Engineer: A methionine lies amid the helices that form our site on the target, an HdeA/HdeB family protein from Asticcacaulis. The binder is a nanobody, numbered sequentially along its chain.

Target: MFGRLVMGMMLVAGAAQAQTAVPPAPVPQSSKQELEEFAKGCAAVYLMAADTAKGDDLSQAMVRGASTVDYYRQSTGLTAEQVNQAITDMRDRLTERLARNPQPSLKELRANCDAAFSRAGG

Starting nanobody: EVQLVESGGGLVQPGGSLRLSCAASDYTFSGYRMGWYRQAPGKGREFVAAIKPDGSTYYADSVKGRFTISRDNSKNTVYLQMNSLRAEDTAVYYCAALRSGGGVRFYWGQGTQVTVSS

Computed backbone of the complex, before any changes:
Amino acid sequence: MFGRLVMGMMLVAGAAQAQTAVPPAPVPQSSKQELEEFAKGCAAVYLMAADTAKGDDLSQAMVRGASTVDYYRQSTGLTAEQVNQAITDMRDRLTERLARNPQPSLKELRANCDAAFSRAGG
Amino acid sequence: EVQLVESGGGLVQPGGSLRLSCAASDYTFSGYRMGWYRQAPGKGREFVAAIKPDGSTYYADSVKGRFTISRDNSKNTVYLQMNSLRAEDTAVYYCAALRSGGGVRFYWGQGTQVTVSS
């Protein structure tokens, strides 16, 4: 897995920004920290989506989730266990938010993450 | 601390078969979703197959009917039986383990090379 695939996520237009729980898509001038927060959010979204996804949708969630996790690890320099804990915390936060307010849905949050991969050519 | 170790790669002629194994060390294997991914030279990584804890299996279209994923929970091992191999199956094959219940756990193996060449 290569950070180059996940790096393209940083160039997604910010049209879907502003919703809570999952960081908005970064703009081109985003700081390293903002890009890391977006990646952490998308990693959680893809891992949650993989629990219910099927077929090609599951394939995509698995690949993109793996690539996003790897980007987050490489960018932050965290250990695997620290990365897993950070994503667990984000997953828990998203779960609580969706229980209180189902909009935007997990599917909509995932669509924002998917847009980053489309711009990376993958 | 957690390691996934792939084995079974090698050189094989088109039409041949290989069986890949991925052994997990020091783990309660039965709760993990296990998967195989591959990366060919000059290409991005692609999904090959996955098996969920309940035994459900999933395959990329390019390998359906030729590859079979299975698991042996007593050995903490997942297998990929690869039949009718083609040149385009040449890649480094990676095992991955994912568990999302409780705390998130996500791990990769180091990869094993599969080369299909006449």

Analyst: Every structure and binding effect here is computed, not measured, and may be mistaken.

Engineer: Take Ser100→Arg/Phe106→Tyr, in the CDR3 loop. The serine hydrogen-bonds to target Asp51 and Arg91, and the phenylalanine rests on target Ala66 and Val69.

Analyst: The pair is predicted to destabilize the complex. No reliable binding pose emerges, so contacts cannot say which mutation is responsible.

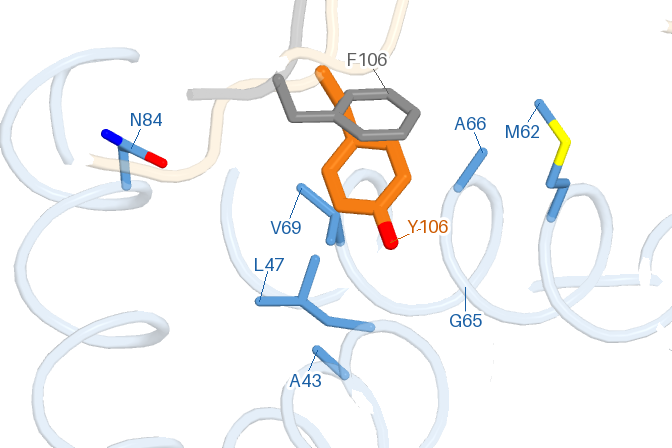
Phe106→Tyr is shown near target Ala66 and Val69, with the old side chain gray, the new one orange and target residues blue. Throughout, dashed lines are the polar contacts of just the one model drawn; the text goes by what most predictions agree on, which may be fewer bonds.

Engineer: What about Tyr58→Arg/Arg105→Lys? The tyrosine, in CDR2, lies against target Lys54 and Leu58, while Arg105 grazes target Glu81 and Asn84.

Analyst: Destabilization is predicted, with no dependable structure to explain it.

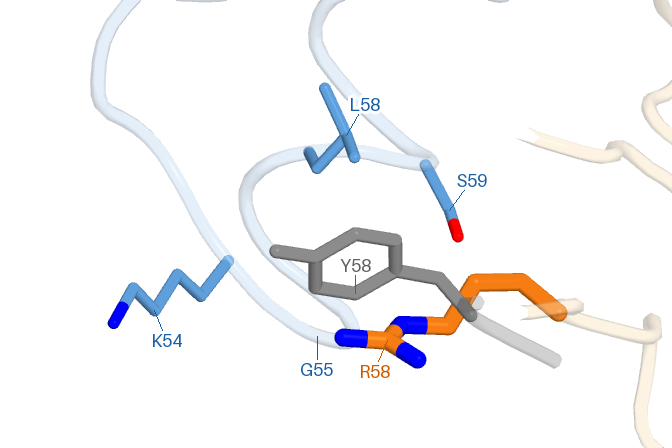
Tyr58→Arg appears beside target Lys54 and Leu58.

Engineer: And Ala50→Gly/Val104→Thr? The binder's alanine brushes target Met62, and the valine nestles among target Leu47, Ile87 and Thr88.

Analyst: These are predicted to destabilize the complex. The placement is uncertain, though a hydroxyl may suit the valine's largely nonpolar surroundings poorly.

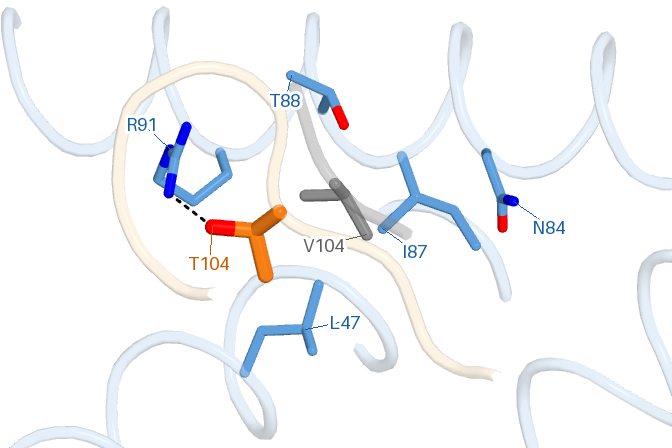
Val104→Thr is drawn with target Leu47, Ile87 and Thr88.

Engineer: Thr57→Ala/Ser100→Pro/Val104→Ile changes that valine, the serine bonded to target Asp51, and a CDR2 threonine without lasting contacts.

Analyst: The prediction is a destabilized complex with no trustworthy pose. The three effects cannot be separated, and the starting design stays.

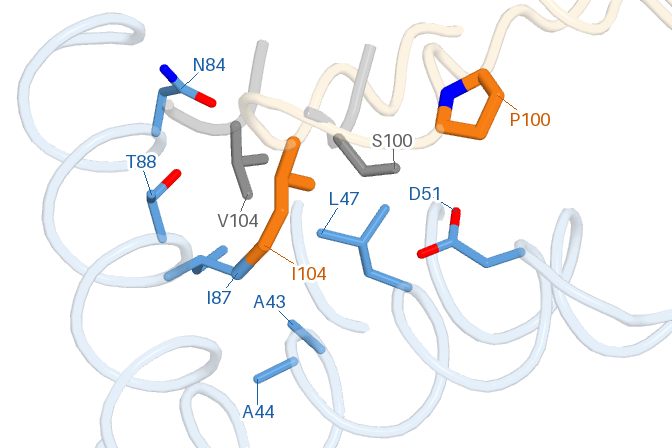
Ser100→Pro/Val104→Ile is shown with target Leu47, Asp51 and Ile87.

Engineer: Suppose the pairing is Gly103→Gln/Val104→Ile. The glycine only skims target Thr88 and Arg91.

Analyst: This is predicted to stabilize the complex and becomes the best design so far. Gln103 hydrogen-bonds to target Gln85 and leans on Thr88. Ile104 keeps the valine's contacts and also reaches target Arg91. Fuller coverage of this helix probably helps, though neither mutation can be credited alone.

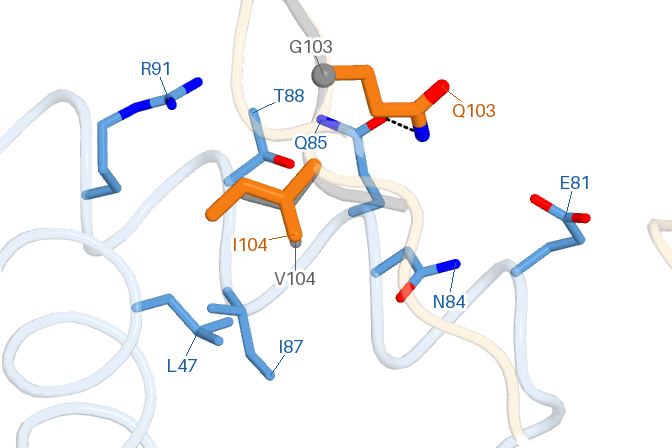
Gly103→Gln/Val104→Ile appears against target Gln85, Thr88 and Arg91.

Engineer: From there, what does Ile104→His/Phe106→Tyr do? These positions cover target Leu47 and Ile87, and Ala66 and Val69, respectively.

Analyst: It is predicted to destabilize the complex greatly. No pose is reliable, but adding polar groups at two hydrophobic contacts is a plausible cost.

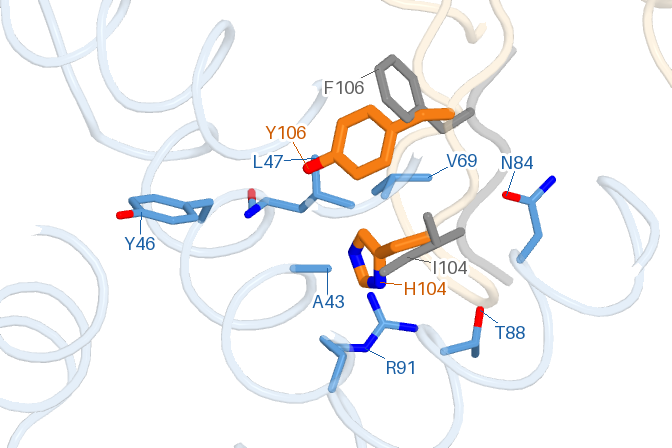
Ile104→His/Phe106→Tyr is laid onto the earlier design's pose, near target Leu47, Val69 and Thr88.

Engineer: Consider Arg105→Tyr/Tyr107→Phe. The arginine hardly meets the target, whereas Tyr107 touches target Ala80 and hydrogen-bonds to Glu81 and Asn84.

Analyst: Strong destabilization is predicted. Losing the Tyr107 hydroxyl could remove hydrogen bonds, but there is no credible structure to confirm that.

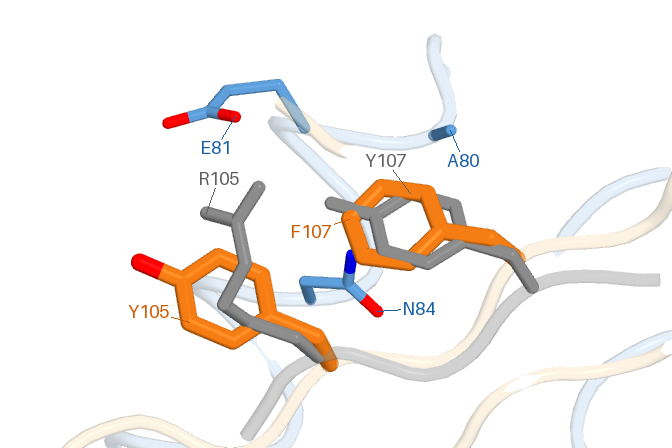
Arg105→Tyr/Tyr107→Phe is drawn beside target Ala80, Glu81 and Asn84.

Engineer: How about Ser56→Ile? That CDR2 serine has no consistent partner on the target.

Analyst: Predicted stability is essentially unchanged, so the mutation is not kept. Binder Arg45 and Trp108 gain polar contacts with target Asp70, but the isoleucine finds no steady partner either, which may be why it matters little.

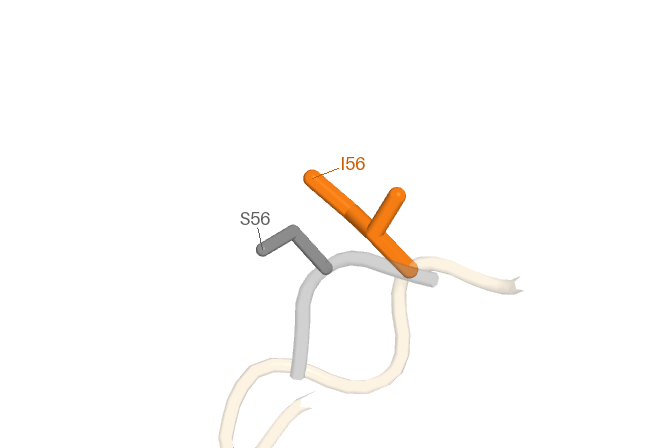
Ser56→Ile is shown with no target residue close enough to draw.

Engineer: Gln103→Thr/Phe106→Trp/Tyr107→Arg alters residues touching target Gln85, Val69 and Glu81, respectively.

Analyst: Together they are predicted to destabilize the complex. Without a settled pose, the cause stays open.

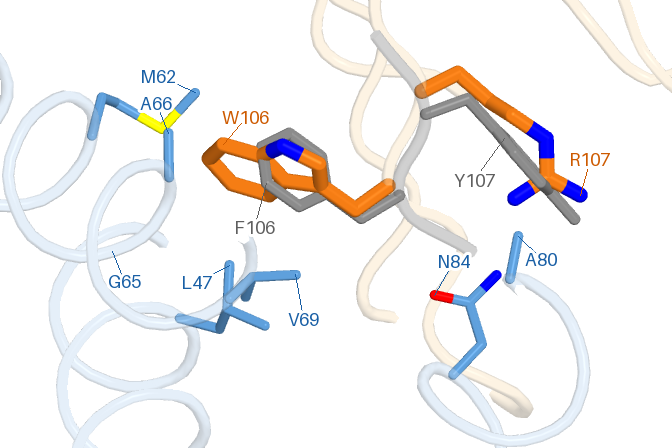
Phe106→Trp/Tyr107→Arg appears near target Ala66, Val69 and Ala80.

Engineer: In CDR1, Arg33 hydrogen-bonds to the backbone of target Ala50. What happens with Arg33→Met?

Analyst: Methionine is predicted to stabilize the complex and is carried forward. It settles against target Ala50, Leu58 and Met62, while binder Lys52 gains a bond to the backbone of target Ala53. A flexible, uncharged chain apparently suits this nonpolar patch better than arginine does.

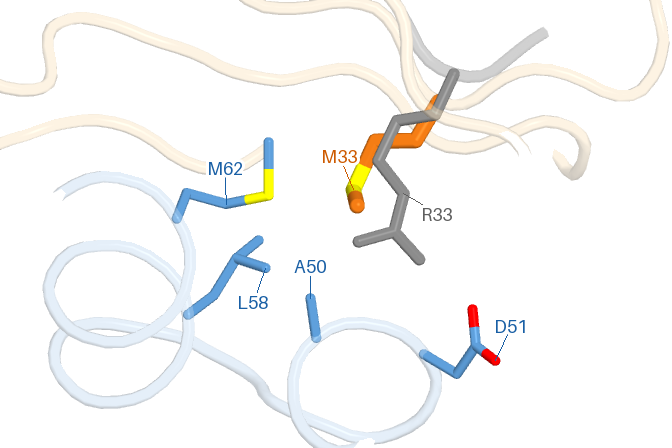
Arg33→Met is shown among target Ala50, Leu58 and Met62.

Engineer: Tyr58→His/Phe106→Ile replaces the ring on target Lys54 and Leu58 and the ring on Ala66 and Val69.

Analyst: The variant is predicted to destabilize the complex. His58 keeps the same partners, Ile106 trades target Ala66 for Leu47, and binder Tyr107 loses its bond to target Asn84. The smaller side chains may fill the interface less well.

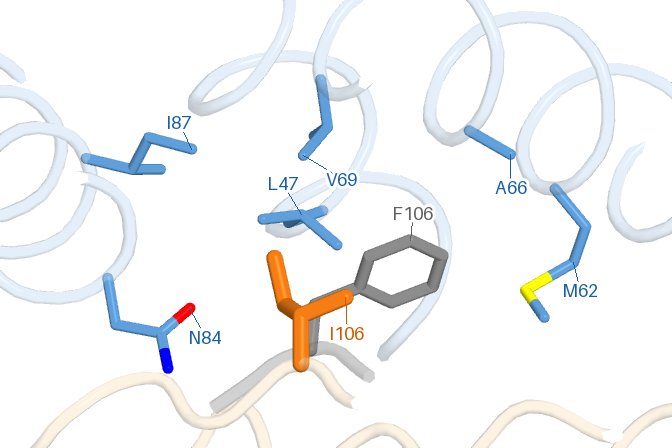
Phe106→Ile is drawn with target Leu47, Ala66 and Val69.

Engineer: And Ser100→Val/Gly102→Pro? Both old residues bond through their backbones to target Arg91, and the serine also bonds to target Asp51.

Analyst: A large stabilization is predicted, making this the best design so far. Both backbone bonds survive, and Val100 now rests against target Asp51. Framework Tyr37 and Arg45 gain bonds to the target backbone at Met62 and Ala66. Proline and branched valine may stiffen the loop in its bound shape, though their shares are unknown.

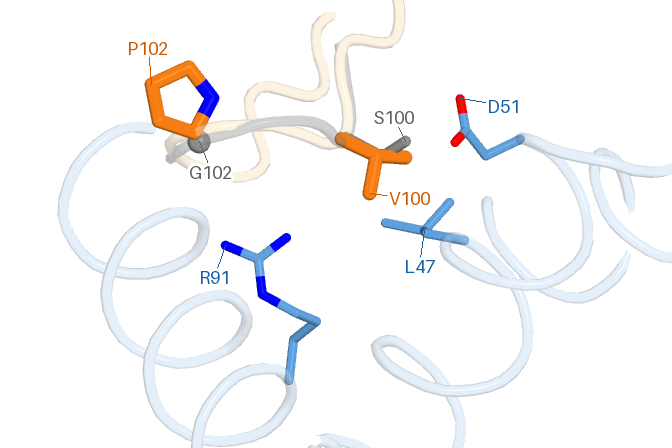
Ser100→Val/Gly102→Pro appears with target Leu47, Asp51 and Arg91.

Engineer: Now Tyr58→Arg/Val100→Arg/Phe106→Tyr. On the target, the tyrosine touches Lys54 and Leu58, the valine Asp51, and the phenylalanine Leu47, Ala66 and Val69.

Analyst: This is predicted to destabilize the complex severely. Arg100 forms a salt bridge with target Asp51, but Arg58 scarcely reaches the target, and binder Met33 loses target Ala50 and Leu58. The lost packing seems to outweigh the new charge pair.

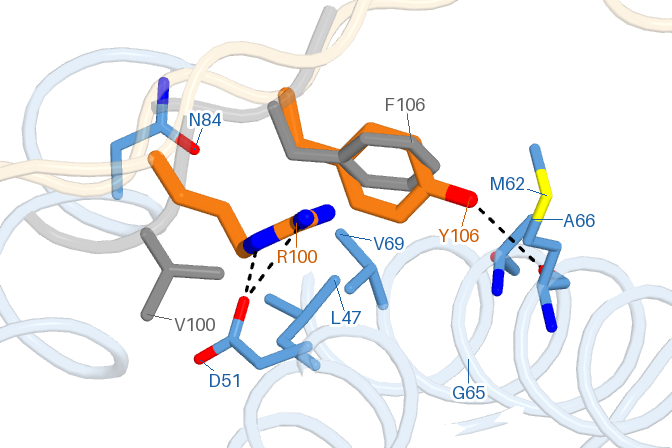
Val100→Arg/Phe106→Tyr is shown near target Leu47, Asp51 and Val69.

Engineer: What of Leu98→Arg? That CDR3 leucine sits against target Leu47.

Analyst: Arginine there is predicted to destabilize the complex sharply. It still touches target Leu47 and bonds to its backbone, but binder Tyr37 and Arg45 lose their bonds to the target backbone. Holding a charge against a hydrophobic surface is probably costly.

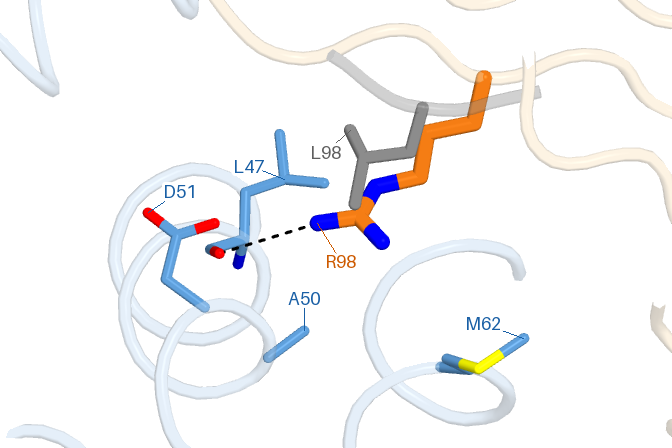
Leu98→Arg is drawn beside target Leu47, Asp51 and Met62.

Engineer: What does Phe106→Tyr do alone, at the ring covering target Leu47, Ala66 and Val69?

Analyst: By itself it is predicted to destabilize the complex. The ring keeps its partners, but the hydroxyl gains no hydrogen bond in this pose, so it may shed water without compensation.

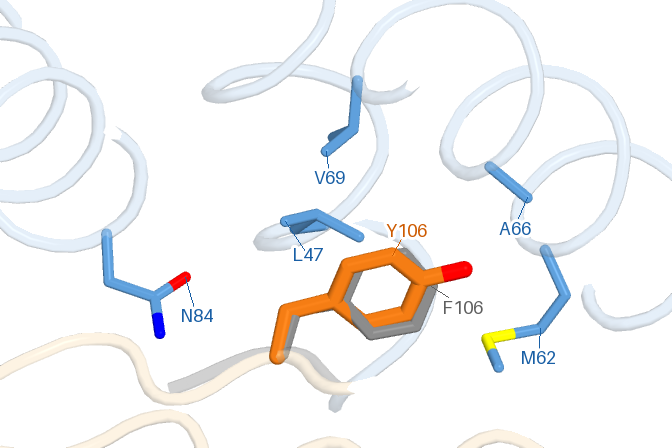
Phe106→Tyr appears among target Leu47, Ala66 and Val69.

Engineer: And Gln103→Thr/Phe106→Tyr, which also replaces the glutamine bonded to target Gln85?

Analyst: Predicted stability stays about level, and the best design so far stands. Thr103 touches target Thr88 without that bond, and Tyr106 keeps the ring's contacts. The contacts do not clearly explain why this fares better than tyrosine alone.

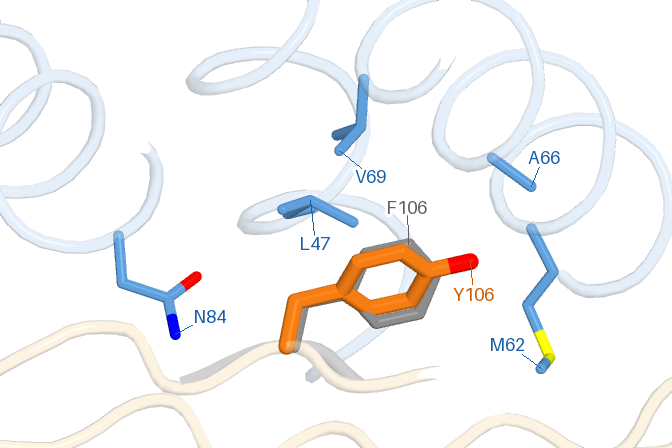
Phe106→Tyr is shown with target Leu47, Val69 and Asn84.

Engineer: Take Tyr58→Arg alone, replacing the ring on target Lys54 and Leu58.

Analyst: It is predicted to destabilize the complex. Arg58 makes a salt bridge with target Asp56 and bonds to the backbone of Gly55. However, the target Lys54 contact goes, as do the bonds from binder Tyr37 and Arg45 to the target backbone, perhaps outweighing the gain.

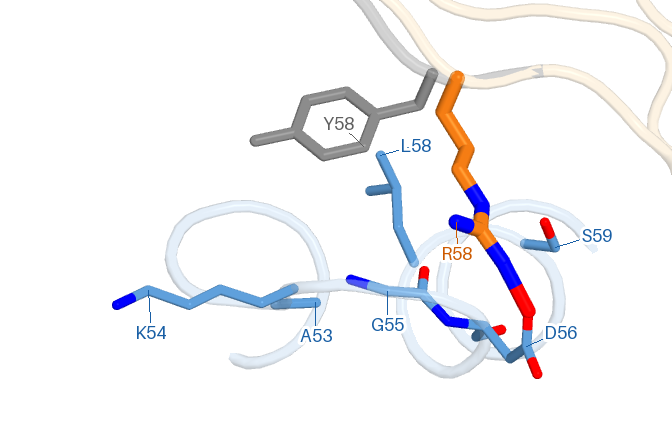
Tyr58→Arg is drawn near target Gly55, Asp56 and Leu58.

Engineer: What about Lys52→Ile/Tyr58→Arg/Phe106→Tyr? Besides those two rings, it changes a CDR2 lysine that touches target Leu58 and bonds to the backbones of Asp51 and Ala53.

Analyst: The combination is predicted to stabilize the complex and becomes the best design so far. The pose shifts, with Ile52 lying on target Leu58, Ser59 and Met62. Arg58 pairs with target Asp56, bonds to Ser59 and stretches along Gln60 and Val63. Tyr106 now hydrogen-bonds to target Asp70. Replacing the lysine may free the binder to move to where two individually unfavorable mutations fit, though no variant isolates Lys52→Ile.

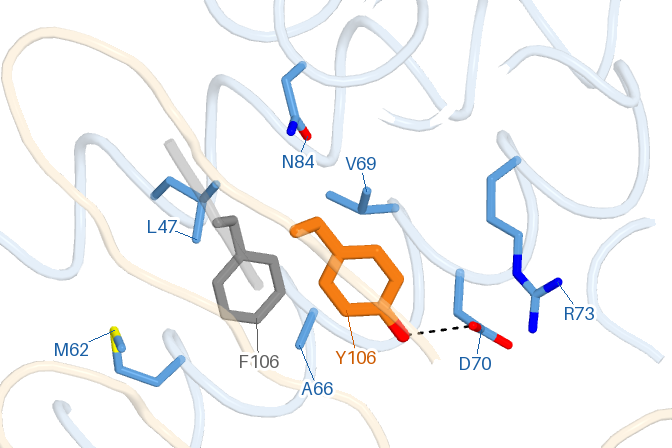
Phe106→Tyr appears beside target Ala66, Val69 and Asp70.

Engineer: And Gly101→Arg/Tyr106→Glu? The glycine's backbone bonds to target Arg91, and the tyrosine covers target Ala66, Val69 and Asp70.

Analyst: Heavy destabilization is predicted. Arg101 forms a salt bridge with target Asp51 but approaches positively charged Arg91. Glu106 pairs with target Arg73, giving up the ring's contacts and the backbone bond to target Asn84. Repulsion and lost packing could both contribute.

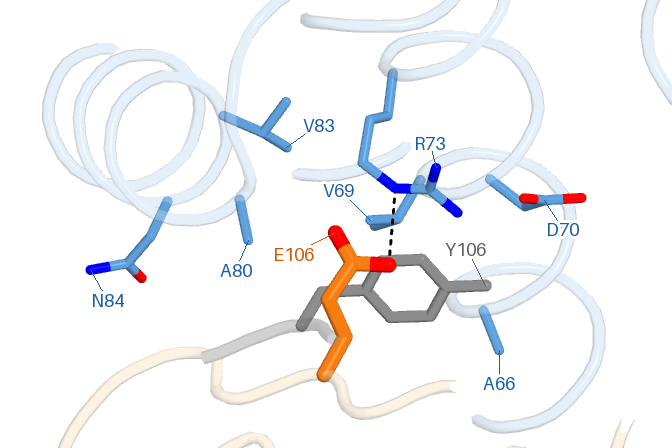
Tyr106→Glu is shown with target Val69, Asp70 and Arg73.

Engineer: Which design comes out best overall?

Analyst: The one carrying Arg33→Met/Lys52→Ile/Tyr58→Arg/Ser100→Val/Gly102→Pro/Gly103→Gln/Val104→Ile/Phe106→Tyr. These mutations are predicted to stabilize the complex greatly relative to the start, and the interface is modelled with confidence.

Its sequence: EVQLVESGGGLVQPGGSLRLSCAASDYTFSGYMMGWYRQAPGKGREFVAAIIPDGSTRYADSVKGRFTISRDNSKNTVYLQMNSLRAEDTAVYYCAALRVGPQIRYYWGQGTQVTVSS

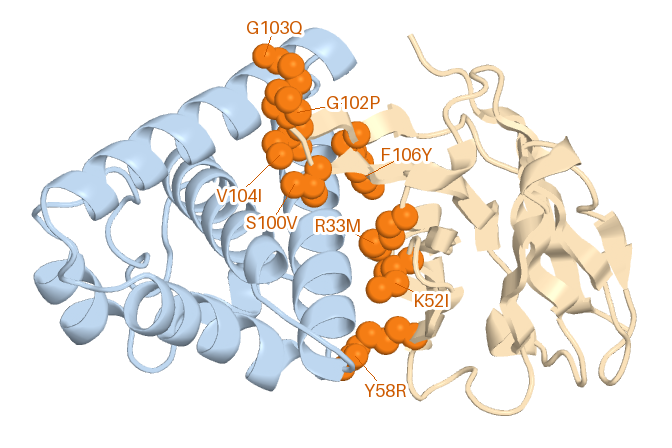
The whole final complex shows the target in pale blue and the binder in pale orange, with side chains that differ from the start as orange spheres.

Engineer: So what does this target want from a binder?

Analyst: The predictions favor a hydrophobic center. Binder Met33 and Ile52 cover the helix around target Met62, while binder Leu98, Val100 and Ile104 gather around target Leu47. They also favor a CDR3 whose backbone bonds to target Arg91, Thr88 and Asn84, possibly steadied by the loop's Val100 and Pro102.

Around that center, position 106 does best with a six-membered aromatic ring, and Tyr107 is worth keeping, although it only changes alongside other residues. Tyr106 and Arg58 are favored together with Ile52, in the shifted pose where they meet target Asp70 and Asp56, but not singly.

The predictions argue against arginine at binder position 98. Less directly, since the evidence comes from combined mutations, they disfavor arginine at 100 or 101, polar side chains at 104 and glutamate at 106. A new salt bridge is not expected to help when it costs established packing and backbone bonds.